Minibinder design against rcdA

The target is rcdA, the regulator of CtrA degradation from Alphaproteobacteria.

Target sequence: MTRKEISENEPVDARFLNKSYQEAMALTQDVAHYFEEQYAQPHNYRSEAGDEIFYASESLRISSCLMHVMSWFLVQKGVAAGEITREEAGAPKMRLGAKKICLVDVDPTKGNLPTALMHFLEKSQNLYRQVARMDRMVYGEIEDMDTNPVHQLMDRIQKNDGLD

Starting binder sequence: MKKELRKDYIKLLKIVIKLSKFMSPREILELVGHIMSIFKEVPKDDEEFKIFLLEHEEKIDKMIEYPEDFSDEEVKEFFKKFFKFLDKIE

All structures and binding effects here are computed predictions, not measurements.

For the binder mutant K2A/D8N/K44S, the predicted strength of binding shrinks sharply relative to the starting design, which remains the reference. Asn8, in the binder's first helix, hydrogen-bonds to target Tyr21 but lacks the salt bridge Asp8 makes with target Lys77. Binder loop residue 2 also loses its packing against target Glu83, while residue 44 has little contact to lose. The mutations' separate effects are unknown.

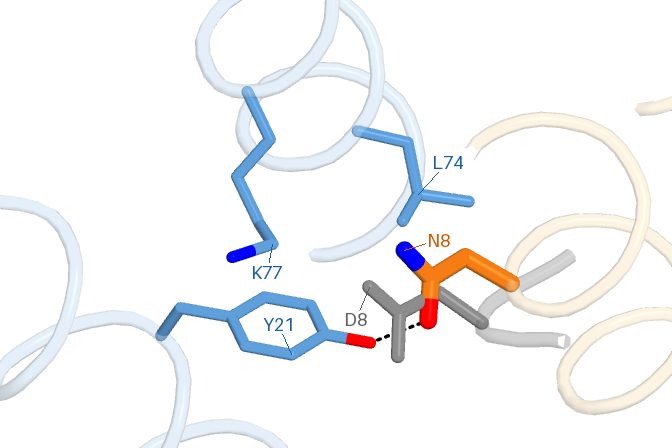
D8N beside target Tyr21, Leu74 and Lys77, with the old side chain gray, the new one orange and target residues blue. Only one of the repeated predictions is pictured each time, with dashes for its possible hydrogen bonds; the text counts only contacts that most of the models share.

F22A is predicted to reduce affinity and is dropped. Phe22, at the end of the binder's first helix, packs against target Phe35 and Tyr39, whereas alanine reaches only Phe35. This aromatic patch probably needs a larger side chain to cover it.

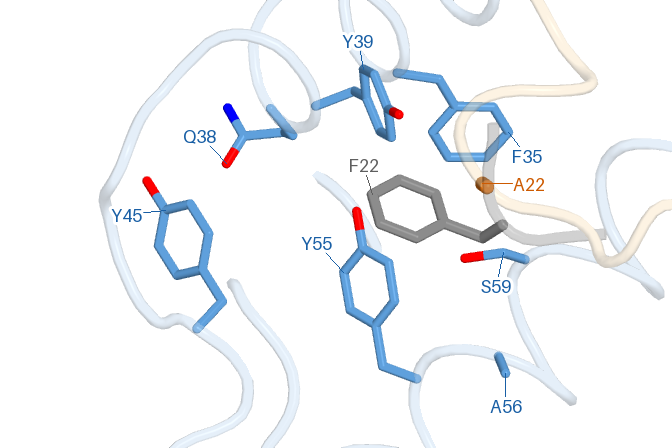
F22A near target Phe35 and Tyr39.

With H34Y, the modelled association seems to improve, and this mutant becomes the reference. His34, in the binder's second helix, packs on and hydrogen-bonds to target His68. Tyrosine lacks that bond in this model but packs against both His68 and Ser71, suggesting that a larger ring fills the site better.

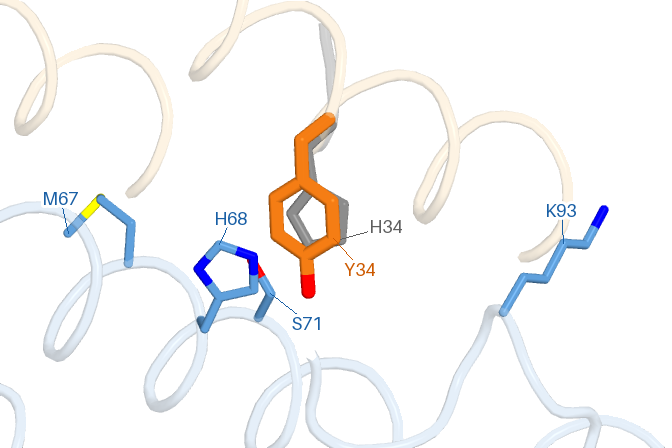
H34Y near target His68 and Ser71.

For M1R/L31V/Y34F, predicted binding weakens greatly, and the reference stands. In the reference, binder Met1 rests on target Ala81, Leu31 on Met67, and Tyr34 on His68 and Ser71. The mutant adds a charge, shortens a hydrophobic side chain and removes a hydroxyl, but it has no reliable pose from which to tell which matters.

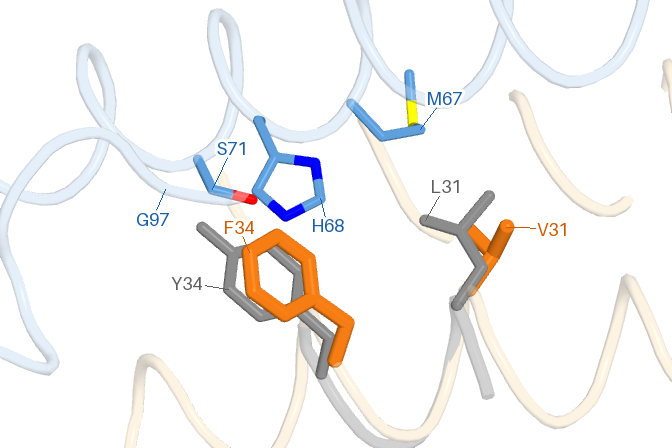
Y34F and L31V laid onto the earlier pose, near target Met67, His68 and Ser71.

M23L is predicted to lower affinity substantially and is not kept. Methionine and leucine, in the loop between the binder's first two helices, both pack against target Leu60. The contacts do not explain the loss.

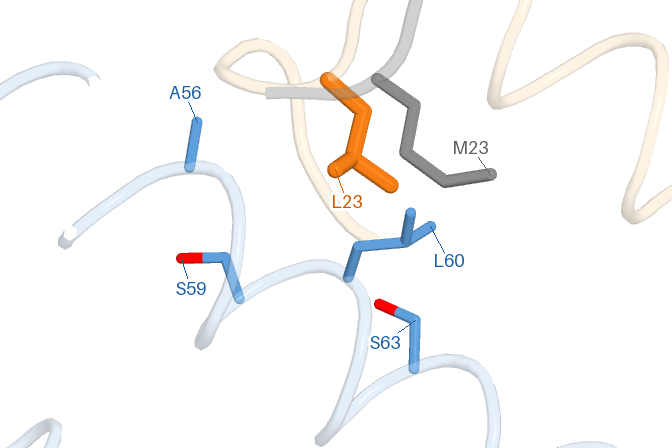
M23L near target Ser59, Leu60 and Ser63.

With K11D, the computed association appears to deteriorate, so Lys11 stays. This first-helix lysine lies against target Met25, which aspartate only grazes. Lysine's long hydrocarbon stem plausibly suits methionine better than a short, charged side chain does. Binder Phe39 and Val42 also lose their packing on target Leu74 and Ile84, respectively.

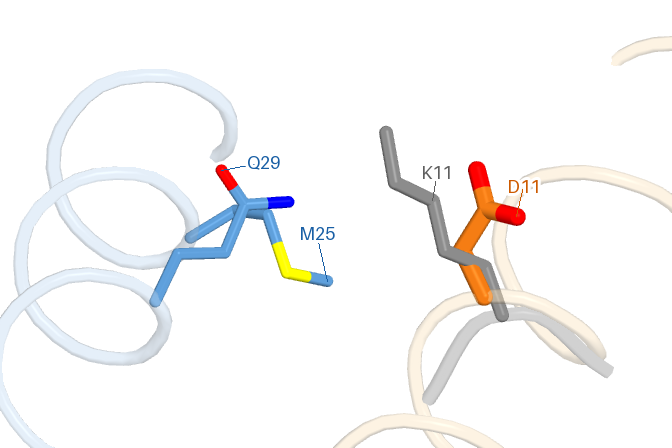
K11D near target Met25 and Gln29.

For E41N, the predicted strength of binding persists, and the reference is unchanged. Glu41, in the loop after the binder's second helix, forms a salt bridge with target Lys93, while asparagine merely brushes target Glu83. The bridge appears dispensable, perhaps because water competes for charges at the interface's edge.

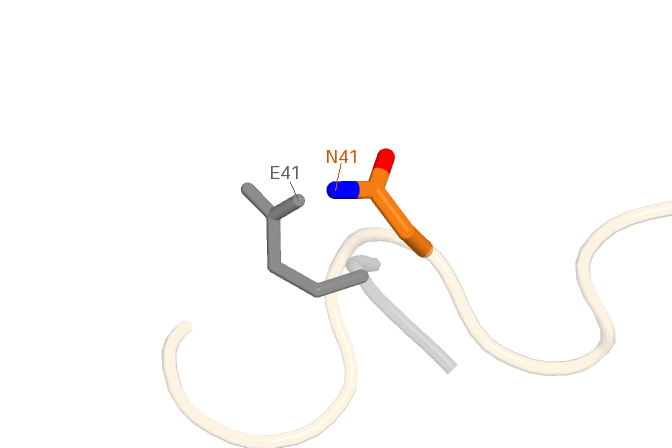
E41N, with the old binder laid onto the new pose and no target residue close enough to draw.

Y34S is a strongly affinity-reducing mutation in the prediction and is discarded. Binder Tyr34 covers target His68 and Ser71, but serine makes no lasting contact. Since both carry a hydroxyl, the ring's bulk and reach are probably what count.

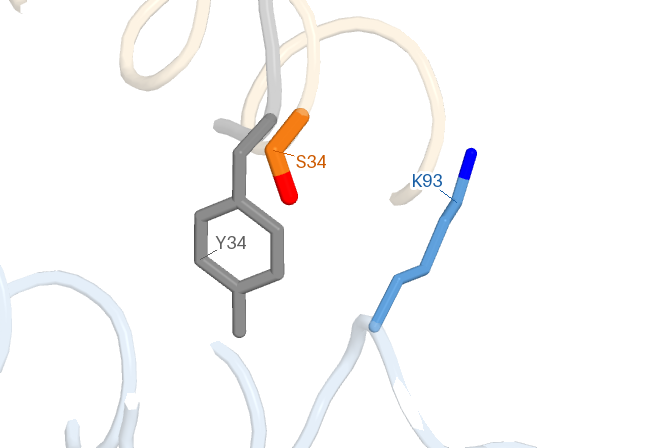
Y34S, with the old binder laid onto the new pose and target Lys93 drawn.

With D8W, the modelled association seems to deteriorate severely, and Asp8 is retained. The binder's aspartate packs on target Leu74 and pairs with Lys77, whereas the tryptophan mutant settles into no dependable pose. The large indole cannot form a salt bridge and may crowd the site.

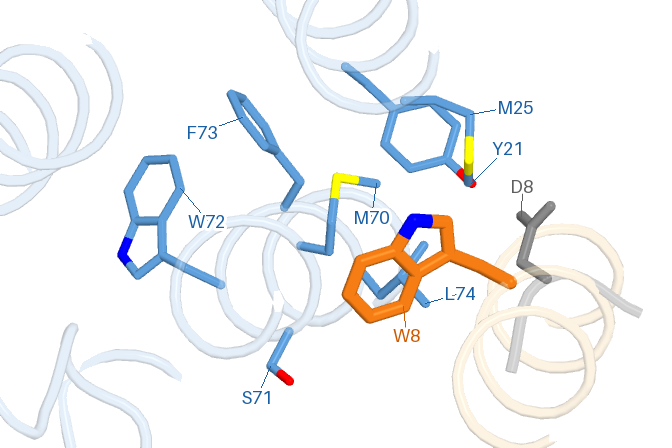
D8W laid onto the earlier pose, near target Tyr21, Met25 and Leu74.

For I38L, the predicted strength of binding grows, and the mutation joins H34Y in the reference. Both side chains pack on target Met94 from the binder's second helix. Neighbouring Phe39 gains contact with target Val75, but other contacts lapse, including the salt bridge to target Lys93. The gain has no clear explanation in these exchanges.

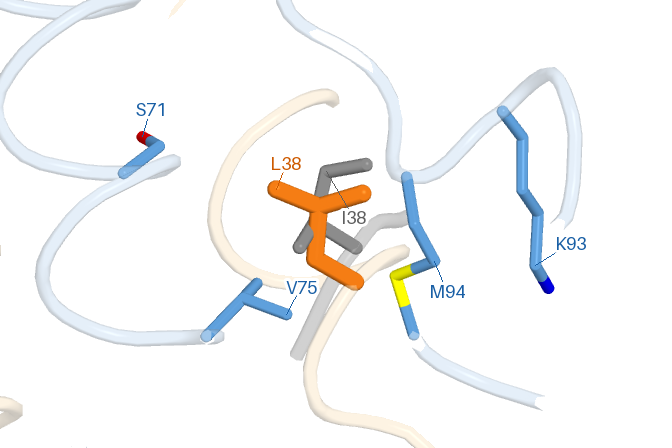
I38L near target Val75, Lys93 and Met94.

L12T/F22Y/I35Y is predicted to cost a great deal of affinity and is dropped. Binder Thr12 hydrogen-bonds to target Tyr21 but loses leucine's packing on Met67, and binder residue 35 also leaves Met67, moving to Ser71. The binder shifts, and its Tyr22 bonds to the backbone of target Phe35 while losing Glu36 and Tyr39. Uncovering the hydrophobic Met67 is a plausible cause, though no mutation is isolated.

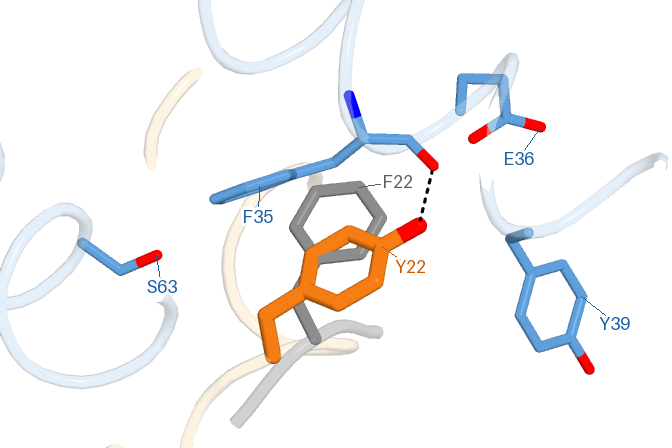
F22Y near target Phe35, Glu36 and Tyr39, with the old binder laid onto the new pose.

With F22Y/E27P/S37N, the computed association seems to improve, and all three mutations enter the reference. Binder Tyr22 preserves phenylalanine's packing on target Phe35, Glu36 and Tyr39. Binder Pro27, early in the second helix, meets target Leu60 as glutamate does, but with an uncharged ring that may suit leucine better. Binder Asn37 gives up serine's faint contact with target Lys93. The credit belongs to the set.

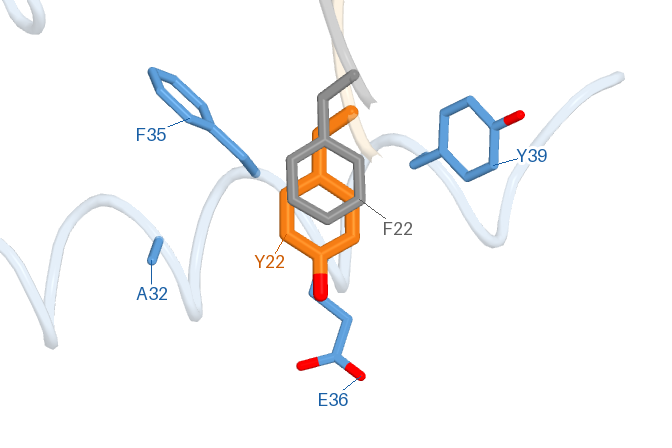
F22Y near target Phe35, Glu36 and Tyr39.

For Y22R/I35V/F39Y, predicted binding falls steeply, leaving the reference in place. Binder Arg22 still packs on target Phe35 and Tyr39 and adds a hydrogen bond to the Gln38 backbone, while residue 35 stays marginal. Binder Tyr39, however, loses phenylalanine's hold on target Leu74, Val75 and Ile84. A hydroxyl may be unwelcome in that nonpolar patch, although the other mutations could contribute.

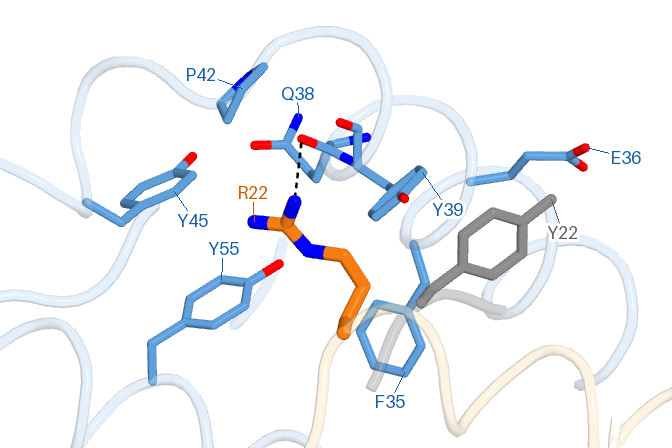
Y22R near target Phe35, Gln38 and Tyr39.

K2D/D8Q/L38V is predicted to be affinity-neutral and is not adopted. Binder Asp2 keeps the backbone hydrogen bond to target Glu83, and Val38 only skims target Met94. Binder Gln8 hydrogen-bonds to target Tyr21 but gives up aspartate's contacts with Leu74 and Lys77. That salt bridge therefore seems replaceable, at least in this combination.

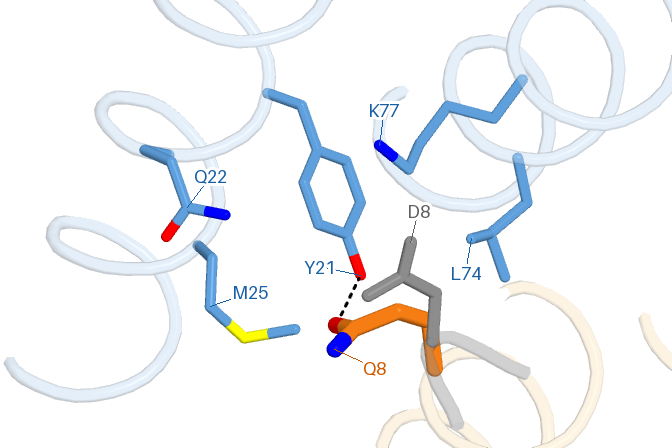
D8Q near target Tyr21, Leu74 and Lys77.

With K2D/K21D/M23L, the modelled association seems to hold, and the reference stays. Binder Asp2 again keeps its backbone bond to target Glu83, and residue 21 hardly reaches target Tyr39 with either charge. Binder Leu23 retains target Phe35 and trades Ser59 for Leu60. Given its earlier predicted cost, M23L appears to depend on the surrounding sequence.

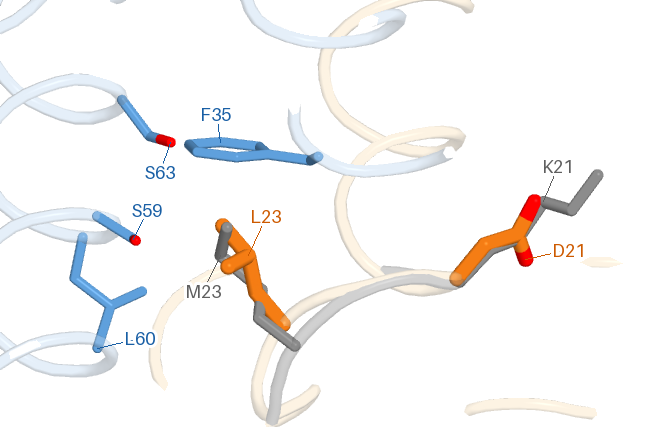
M23L and K21D, with target Phe35, Ser59 and Leu60 drawn.

For L38V alone, predicted binding strength is about unchanged, and Leu38 is kept. Valine loosens the binder's packing on target Met94, while binder Ile35 gains target Met67 and Leu31 gains Ser63. These adjustments may offset the shorter side chain.

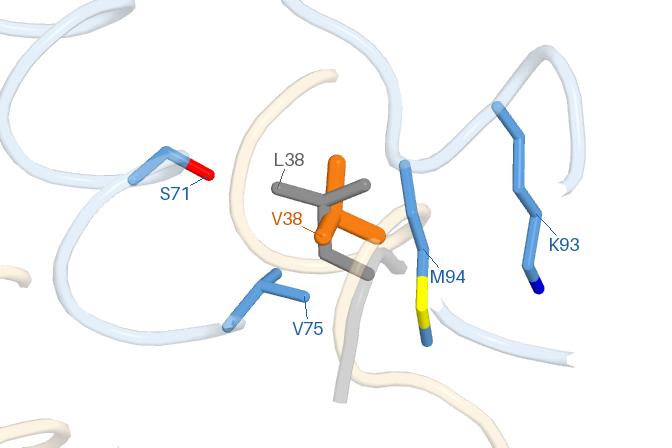
L38V near target Val75, Lys93 and Met94.

L5V/K11R/Y34E is predicted to reduce affinity markedly and is discarded. In the binder's first helix, Val5 largely loses leucine's packing on target Leu74, Lys77, Gly78 and Glu83, and Arg11 scarcely meets target Met25. Binder Glu34 hydrogen-bonds to target His68, as tyrosine does in this reference, but no longer packs on it. Together, the changes suggest that keeping a hydrogen bond does not make up for widespread lost packing.

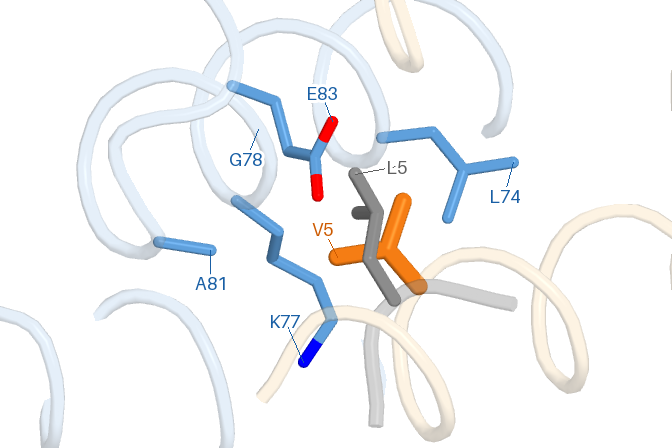
L5V near target Leu74, Lys77, Gly78 and Glu83.

The best design carries F22Y/E27P/H34Y/S37N/I38L. It is predicted to bind far better than the start, with a confidently modelled interface.

Final binder sequence: MKKELRKDYIKLLKIVIKLSKYMSPRPILELVGYIMNLFKEVPKDDEEFKIFLLEHEEKIDKMIEYPEDFSDEEVKEFFKKFFKFLDKIE

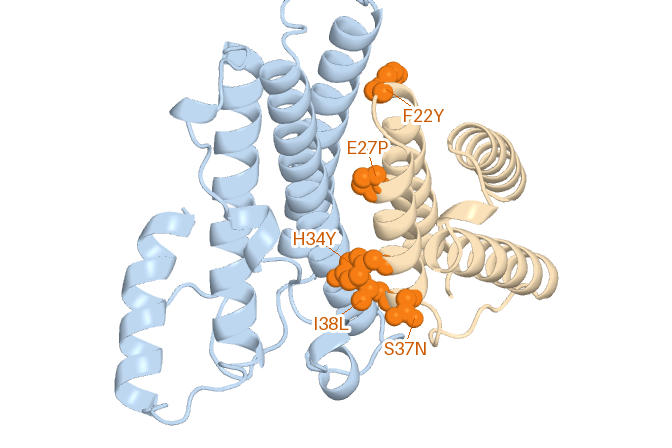
The final complex, with the target pale blue, the binder pale orange and side chains that differ from the start as orange spheres.

The predictions favor two binder helices presenting mostly nonpolar side chains to this target. Leu12, Val16 and Leu31 cover the region of target Met67 and Met70, while Leu5 and Phe39 cover the area around target Leu74. Support for these comes from contacts and combined mutants. Single mutations more directly favor tyrosine at binder position 34 against target His68, an aromatic ring at 22 against target Phe35 and Tyr39, and lysine over aspartate at 11 against target Met25. At binder position 38, beside target Met94, leucine is preferred to isoleucine, and valine is tolerated.

The models also favor keeping binder Asp8 near target Tyr21 and Lys77, Met23 in the connecting loop, and Pro27 along with its accompanying mutations. Charge appears to matter little at binder positions 2, 21 and 41. They disfavor small residues at 22 and 34, tryptophan at 8, and combinations that shorten the binder's interface leucines at 5, 12 or 31 or add a hydroxyl to its Phe39.